Editing a minibinder against PilZ

The target was the pilus assembly protein PilZ from Halomonadaceae, possibly a single domain of it. Its site combined nonpolar side chains on several strands with neighbouring loops and a charged stretch near the N-terminus.

Target sequence: MTGDSMRDTSEKRDFIRMHVDTVIELFEDGSDQRMEGRCVDLSATGMAVEMERELAEGQRVHTSLPSNNPDFPPFETVSSVLRSEPIEGGRWRVGLRIEEVKR

The starting design was a 90-residue minibinder: SEERERIFKAAHLYMAQKFAEDNGFEIIKTLFDKNNPRILYVILRDGDKIRPAVIEIDPNNDDVLLTNLDFEYAMQLEEFLKLFKEVEAQ

The two are predicted to dock like this:
Amino acid sequence: MTGDSMRDTSEKRDFIRMHVDTVIELFEDGSDQRMEGRCVDLSATGMAVEMERELAEGQRVHTSLPSNNPDFPPFETVSSVLRSEPIEGGRWRVGLRIEEVKR
Amino acid sequence: SEERERIFKAAHLYMAQKFAEDNGFEIIKTLFDKNNPRILYVILRDGDKIRPAVIEIDPNNDDVLLTNLDFEYAMQLEEFLKLFKEVEAQ
């Protein structure tokens, strides 16, 4: 069997690359100050967020990525900061590791 | 682990929904493959058509892929067929 002979998906695969670019809400664990960022990359294990300030490595943050479909809840996480890298315009690219998700 | 699988499935659903929005599709119903959380069977609205499809997270680079679900294969999935019939009745 070439993989799974009951499923012939390799010859029928349409490949369409997703571009993530959405405004999200986030806040540091233990803070009541809400921040806004732009999620520019999302995977099953992490995300990259462009925002106005850096976050400390290891800081736990809460994120909320909105959903435009009422049948699906927003994507809410507790994440940890992997790194903050400066980018143009006094902004920062913050890498997050997803630690938990809410339903 | 169970929590890592929950994270993966939730991320997969969000990415699939965002992918659908970005490409002008509407996801009406979803069903995860019972053994592989990278495989999500969906019923899509594509313009004025309703069709089955598979949205898969590429194991090599985390890209979201849209593949067509073989209709004959989909009919073998009892739960999916039930969902598809429910959508058609609307």
């Amino acid at each position: 069997m070439t993989g799974d002979s009951m499923r012939d998906t390799s010859e029928k695969r349409d490949f369409i690359r997703m571009h993530v670019d959405t405004v999200i809400e986030l806040f540091e664990d233990g803070s009541d100050q809400r921040m806004e960022g732009r999620c520019v990359d999302l995977s099953a294990t992490g995300m990259a967020v462009e925002m106005e300030r850096e976050l400390a490595e290891g800081q736990r943050v809460h994120t909320s990525l909105p959903s435009n479909n009422p049948d699906f809840p927003p994507f809410e996480t507790v994440s940890s900061v992997l790194r903050s890298e400066p980018i143009e315009g006094g902004r920062w690219r913050v890498g997050l590791r997803i630690e938990e998700v809410k339903r | 682990s169970e929590e890592r699988e929950r994270i993966f499935k939730a991320a997969h659903l969000y990415m699939a929904q965002k992918f659908a929005e970005d490409n002008g599709f509407e996801i009406i119903k979803t069903l995860f493959d019972k053994n592989n959380p990278r495989i999500l069977y969906v019923i899509l609205r594509d313009g004025d058509k309703i069709r089955p499809a598979v949205i898969e997270i590429d194991p090599n680079n985390d890209d979201v892929l849209l593949t067509n679900l073989d209709f004959e294969y989909a009919m073998q999935l009892e739960e999916f067929l039930k969902l598809f019939k429910e959508v058609e009745a609307q």

Every structure, and the effect of every edit, came from a model's predictions rather than from measurement.

At the start, the binder's first helix lay across the site, with I7, A10, A11, Y14 and M15 meeting a largely nonpolar surface that included target M18, L42, A44, L65, F75 and V101. Binder I27 and T30, on the first strand, touched target F72, while the fourth strand ran beside target R13, F15, R17 and M18. A script chose the edits, and each mutant was built on the running best and compared with it.

Mutant 1 combined Y14→H and N68→L. In the first helix, binder Y14 had rested against target L42, L65 and F75 and hydrogen-bonded to the backbone of P66. Binder N68, on the fourth strand, had only grazed target D14. The mutant ranked worse, and the model could not place it with confidence. Histidine is smaller and more polar than tyrosine and may have covered the nonpolar patch poorly, though the second edit could have contributed.

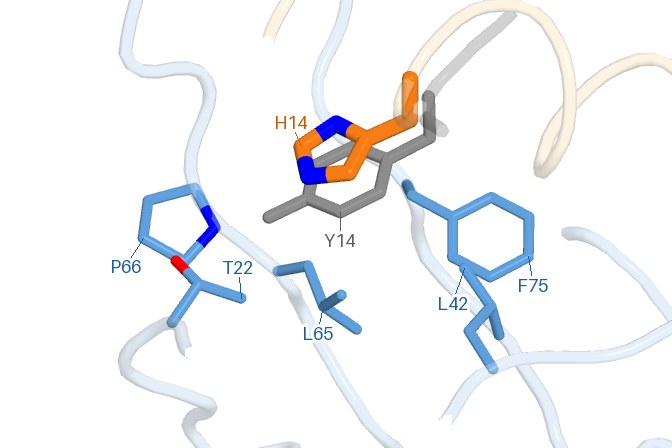
Y14→H beside target L42, L65, P66 and F75, with the old side chain in gray, the new one in orange and target residues in blue. The close-ups each come from a single predicted structure, whose polar contacts are dashed; a bond that most other predictions lack is treated as absent in the text.

Mutant 2 carried I27→R and D70→E. Binder I27 had leaned on target F72 from the first strand, whereas the loop residue D70 had no lasting contact. By the model, this pair was less likely to bind. No reliable pose emerged, but trading a compact hydrocarbon for a long, charged side chain plausibly disturbed the contact with the ring.

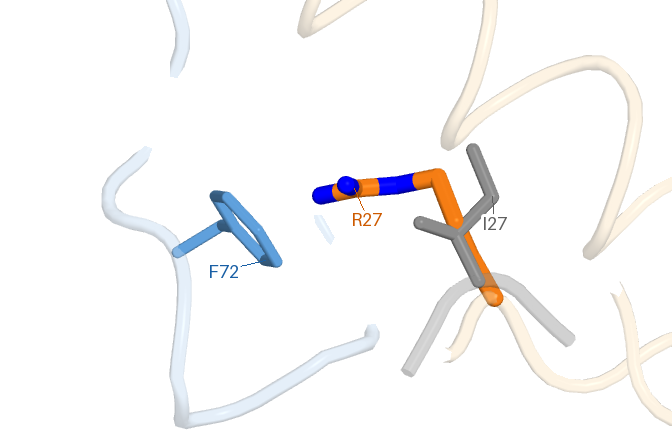
I27→R beside target F72.

In mutant 3, Y14→G removed the side chain facing target L42, L65 and F75, and D58→F replaced a third-strand residue that had brushed target F15. It ranked below the running best, with its placement uncertain. Glycine would leave the nonpolar patch uncovered and also tends to destabilize helices, although its effect could not be separated from that of the new phenylalanine.

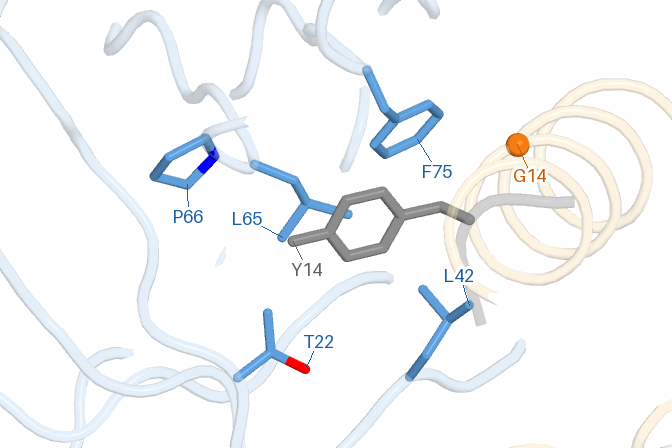
Y14→G with target T22, L42, L65, P66 and F75.

Mutant 4 paired I7→A with D70→S. Binder I7, early in the first helix, had lain along target I98, E99, E100 and V101, and binder D70 had no regular partner. The ranking fell. A7 reached only target E100 and V101, S70 stayed free of the target, and binder R4 gained a salt bridge to target E99. The shorter side chain probably gave up more nonpolar contact than that bridge could repay.

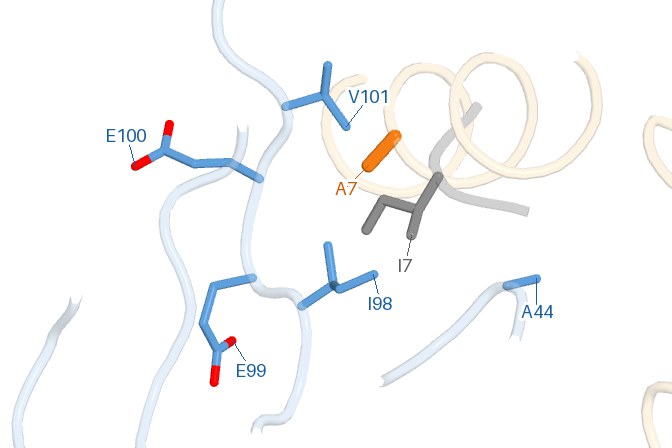
I7→A near target A44, I98, E99, E100 and V101.

Mutant 5 had the single edit F19→V, at a first-helix position that had contacted target I16 and M18. Its rank was essentially unchanged, so the edit was not kept. Valine only skimmed target I16, the pose shifted, and the salt bridge from binder E56 to target R13 disappeared. The aromatic ring seemed dispensable here.

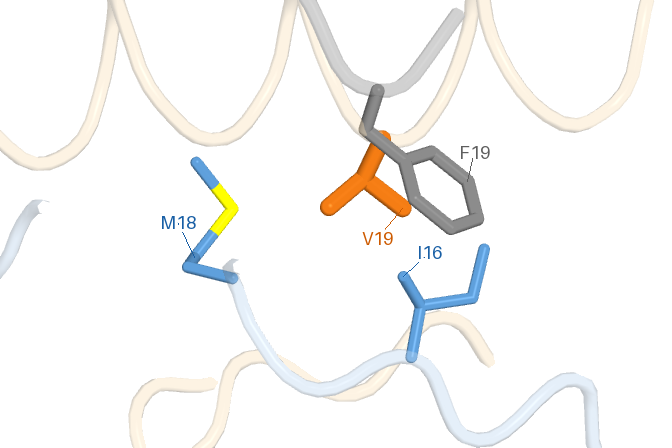
F19→V next to target I16 and M18.

Mutant 6 brought together M15→E and D70→Y. From the first helix, binder M15 had nestled against target M18, L42 and S43, while D70 lay outside the steady interface. The model judged the mutant less likely to bind and gave no dependable arrangement for it. Burying a carboxylate beside methionine and leucine is costly, which made M15→E the likelier cause without isolating it.

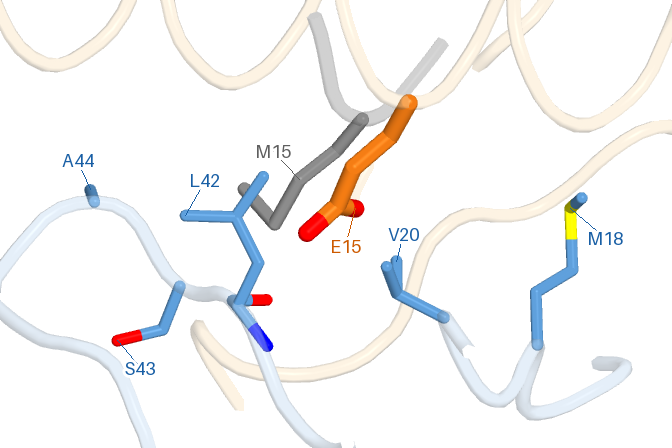
M15→E among target M18, V20, L42, S43 and A44.

Mutant 7 made the edits I7→L and L65→M. Binder I7 had touched the target strand from I98 to V101, and binder L65, on the fourth strand, had met target F15. Although both replacements were nonpolar, the mutant ranked worse. With no trustworthy pose there were no contacts to explain this, but side-chain shape may have mattered at one or both positions.

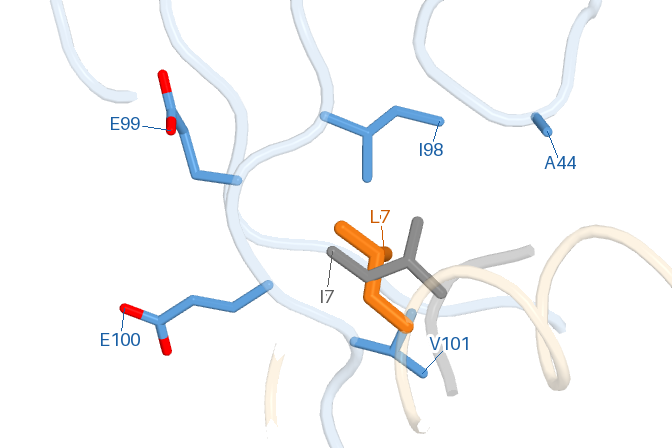
I7→L near target A44 and I98 through V101.

In mutant 8, both A10→W and D22→E fell in the first helix. Binder A10 had sat against target F75 and V101, and binder D22 had made glancing contact with target H19. This mutant ranked far worse and could not be positioned reliably. A tryptophan probably did not fit where a methyl group had already reached the target, though the edit was not tested alone.

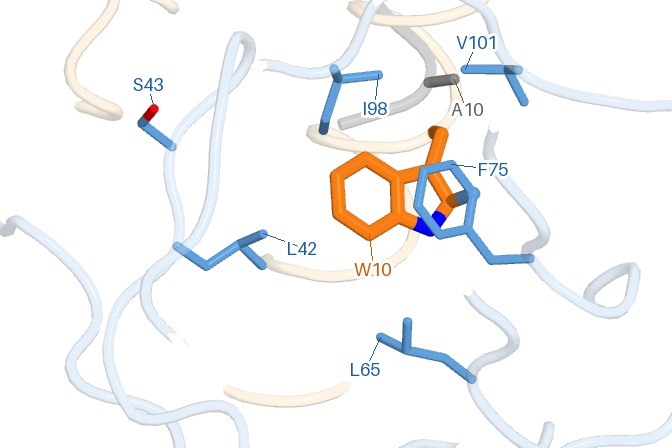
A10→W with target L42, L65, F75, I98 and V101.

Mutant 9 changed the first and fourth strands with T30→S and N68→V. Binder T30 had contacted target F72, and binder N68 had just reached target D14. The pair made binding less likely, by the model, and left the pose unresolved. Serine lacks threonine's methyl group and valine lacks asparagine's amide, but nothing in the contacts showed which loss mattered.

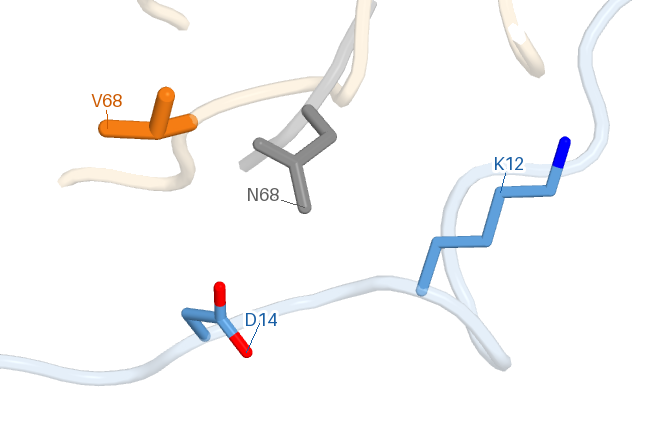
N68→V near target K12 and D14, with the mutant laid onto the earlier design's pose.

Mutant 10 tested A11→V alone, where the binder's first helix had faced target A44 and F75. It ranked about level with the running best and was not carried forward. V11 kept those neighbours and added target L42, while binder M15 lost touch with target S43 and binder E56 lost its bridge to target R13. There appeared to be room for a larger side chain, with gains and losses perhaps cancelling.

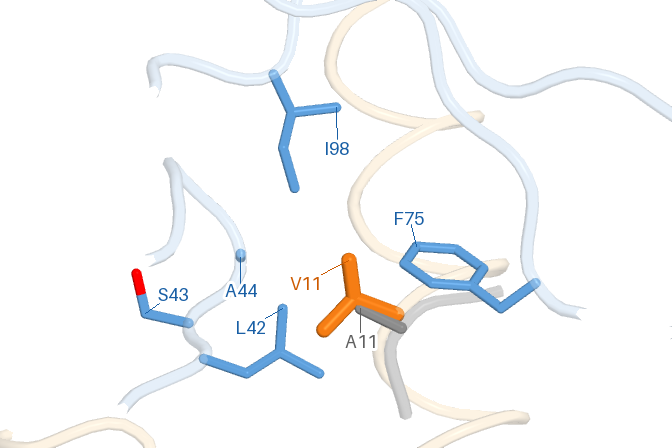
A11→V among target L42, S43, A44, F75 and I98.

Mutant 11 combined I39→Q on the second strand with T67→N on the fourth. Binder I39 had lightly touched target R7, and binder T67 had rested on target R13. The ranking hardly moved, leaving the starting design as the running best. Q39 had no persistent contact, N67 still met target R13, and binder E3 gained a hydrogen bond to the backbone of target V101. Both edits seemed to leave the main contacts intact.

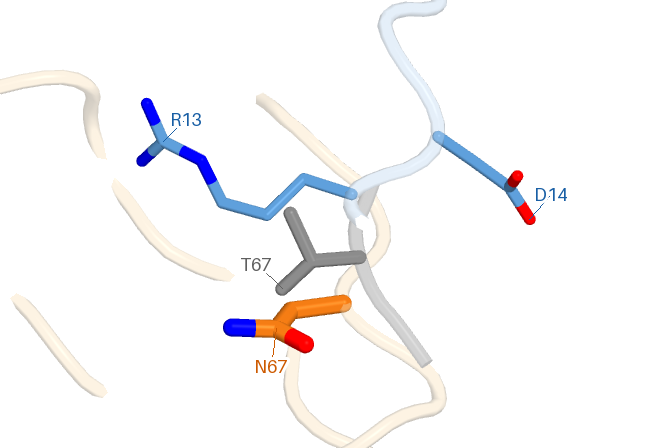
T67→N beside target R13 and D14.

Mutant 12 made the edit F19→L, replacing the ring that had lain against target I16 and M18. It ranked better and became the running best. Leucine held both contacts, binder N23 and F25 now also reached target I16, and binder M15 reached target A44. Binder A10 lost contact with target F75, and binder E56 lost its bridge to target R13. Leucine may have let its neighbours settle closer than phenylalanine did, while retaining the reach that valine lacked.

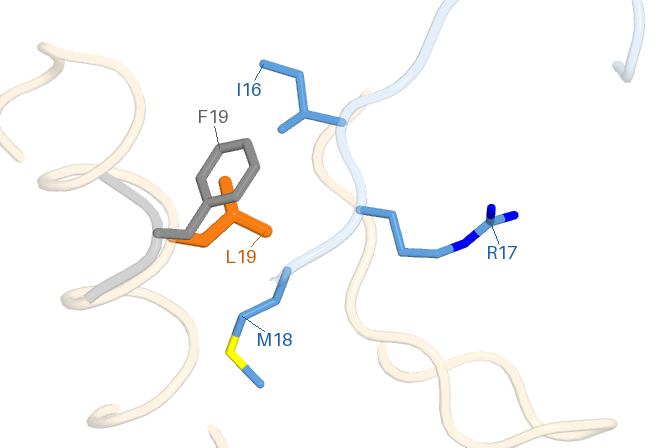
F19→L with target I16, R17 and M18.

Mutant 13 added A11→L and Y14→W to the design carrying L19. Binder A11 had touched target A44 and F75. Binder Y14 had contacted target L42, L65, P66 and F75, with a hydrogen bond to the P66 backbone. The result ranked far better, and both edits were kept.

In a shifted pose, L11 extended to target L42 as well as A44 and F75. W14 spread over target V20, T22, L42, L65, P74 and F75 and hydrogen-bonded to the backbone at L65 and P66. Binder E3 gained a hydrogen bond to the backbone of target V101 but came close to the like charge of E100. Binder R4 moved away from target R97, and binder I7 and M15 lost contact with target E100 and L42, respectively. The larger side chains probably filled the nonpolar surface more completely, though the credit could not be divided between them.

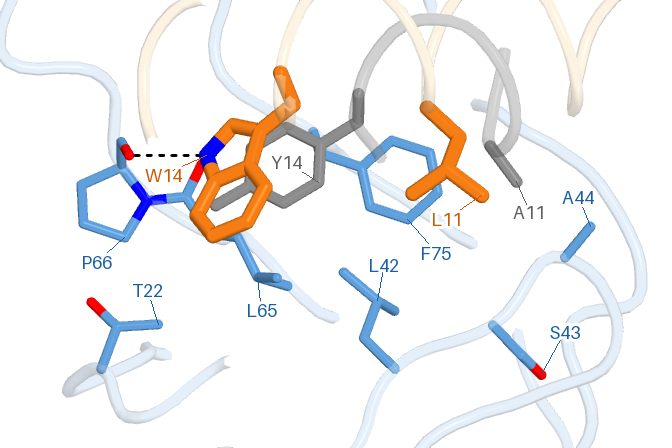
Y14→W and A11→L with target T22, L42, A44, L65, P66 and F75.

Mutant 14 introduced E56→M on the third strand and T67→K on the fourth. In the running best, binder E56 had only brushed target F15, and binder T67 had rested against the same ring. The model rated this mutant more likely to bind, making it the new running best. M56 contacted target K12 and F15, and K67 lay along target D14 and F15. Binder V54 also reached F15 and binder D58 formed a salt bridge with target K12, while binder I57 parted from target A44. Together, methionine and the hydrocarbon stem of lysine may have enclosed the ring better, with lysine's charge suited to the nearby aspartate.

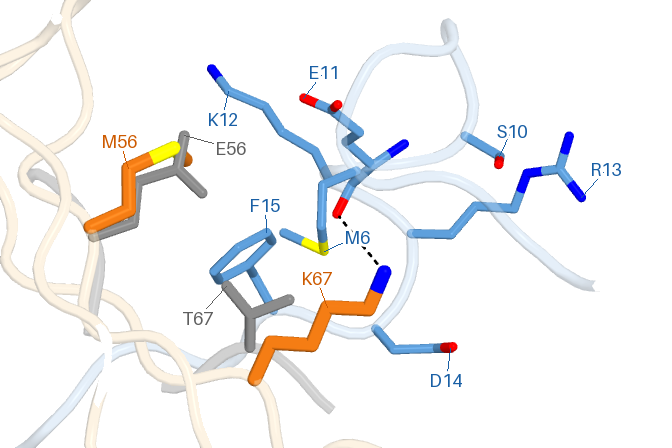
T67→K and E56→M beside target K12, R13, D14 and F15.

Mutant 15 paired V54→I with D62→Y. Binder V54, on the third strand, had touched target F15. Binder D62, on the fourth, had sat against target A44, sharing a backbone hydrogen bond with it, and had also hydrogen-bonded to target T45. The mutant ranked far below the running best. I54 had no stable contact, and Y62 touched target S43 and A44 but made neither hydrogen bond. Contacts along the first helix were rearranged, and binder I55 lost target M18. The bulky ring may have disrupted the pairing at the strand's edge, though this mutant alone could not separate the edits.

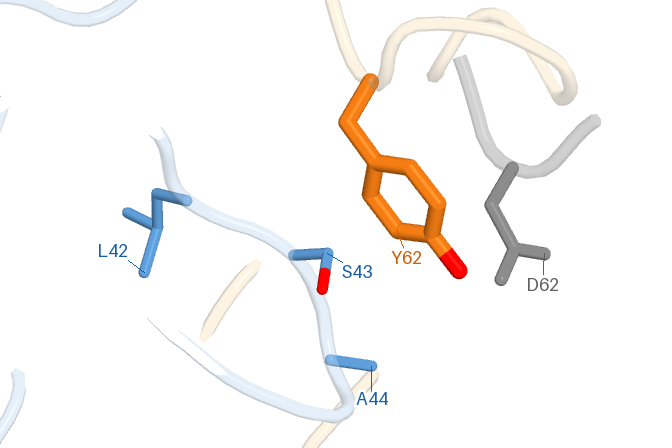
D62→Y near target L42, S43 and A44, with the old binder laid onto the new pose.

Mutant 16 combined E21→S with V54→I. Binder E21, late in the first helix, had lain against target N68 and hydrogen-bonded to it, and binder V54 had met target F15. By the model, binding was about as likely as before, and neither edit was kept. S21 preserved the hydrogen bond and I54 stayed on F15. Binder R6 and Q17 gained hydrogen bonds to the backbone of target V101 and N68, respectively, while binder D58 lost its bridge to target K12. A small polar side chain apparently sufficed at position 21.

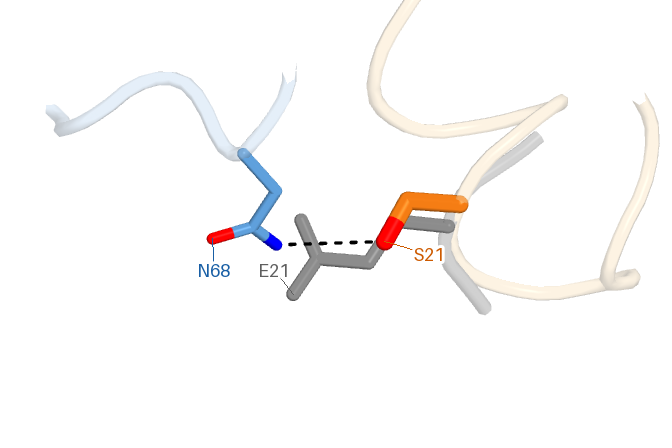
E21→S beside target N68.

Mutant 17 carried only N60→E, in a binder loop that had been in marginal contact with target K12. There was no appreciable change in rank, and the running best stood. E60 formed a salt bridge with K12, but the pairing may have added little because water competes for such charges and the lysine already had a partner in binder D58.

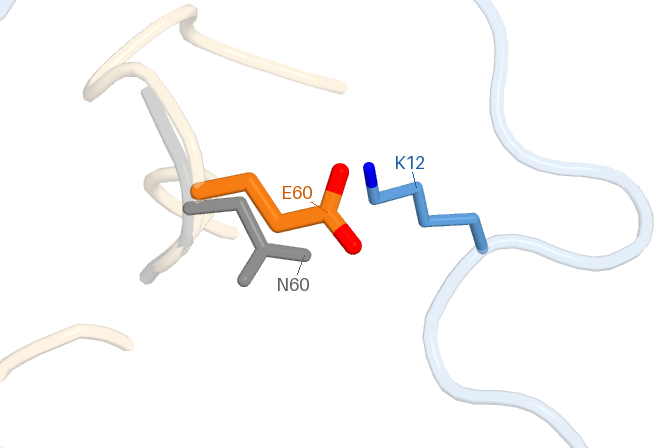
N60→E next to target K12.

Mutant 18 tested V54→I by itself, at the third-strand position touching target F15. It ranked about the same and was not adopted. I54 maintained the contact, so the extra carbon appeared harmless. That pointed to D62→Y, alone or in combination, as the likely source of the large drop in mutant 15.

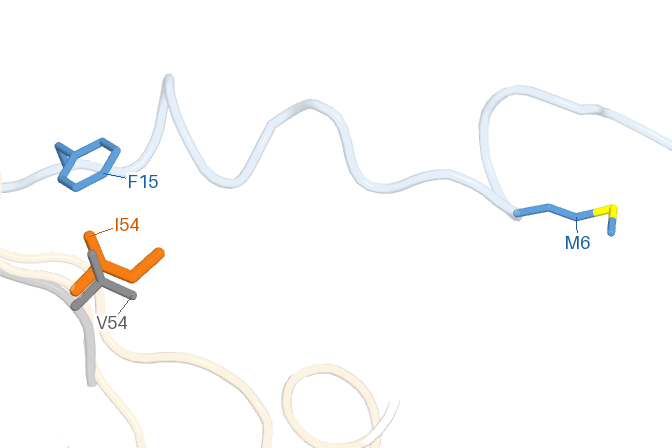
V54→I with target M6 and F15.

The overall best was mutant 14, which carried A11→L, Y14→W, F19→L, E56→M and T67→K. It ranked far better than the starting design, and its interface was predicted with confidence.

Final sequence: SEERERIFKALHLWMAQKLAEDNGFEIIKTLFDKNNPRILYVILRDGDKIRPAVIMIDPNNDDVLLKNLDFEYAMQLEEFLKLFKEVEAQ

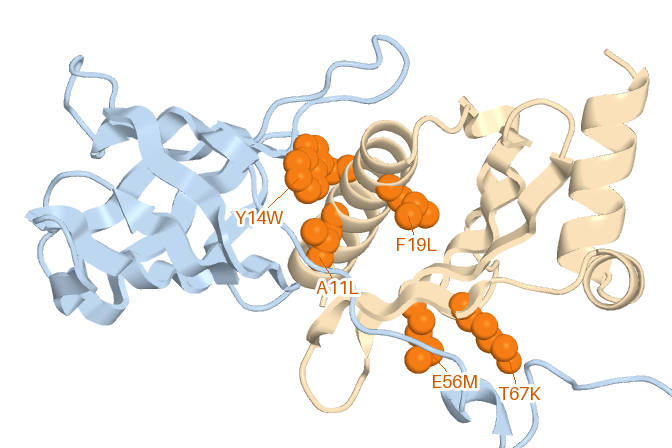
The whole final complex, with the target in pale blue, the binder in pale orange and side chains that differ from the start as orange spheres.

Against this target, the predictions favored a first helix with closely fitted nonpolar side chains. The largest gain came from binder L11 and W14 together, covering the surface around target L42, A44, L65 and F75, with the tryptophan also hydrogen-bonding to the target backbone. Around them, the best-ranked design had isoleucine at position 7 against target I98 and V101, a small alanine at 10, methionine at 15 against target M18 and V20, and leucine at 19 against target M18. Binder I27 and T30 covered target F72, and either glutamate or serine at 21 could hydrogen-bond to target N68.

Along the sheet, the predictions favored surrounding target F15 with binder M56, L65, K67 and valine or isoleucine at 54. The fourth strand was anchored by backbone hydrogen bonds from binder D62, V64 and L66 to target A44, M18 and I16, respectively, and by a salt bridge from binder D63 to target R17.

The changes to avoid, all inferred from paired edits, were a smaller residue at binder position 14, a bulky aromatic at 10 or 62, a charge at 15 or 27, and a shortened or reshaped side chain at 7. An extra salt bridge at the rim did little for predicted binding, and the model favored fuller nonpolar contact with the backbone hydrogen bonds left in place.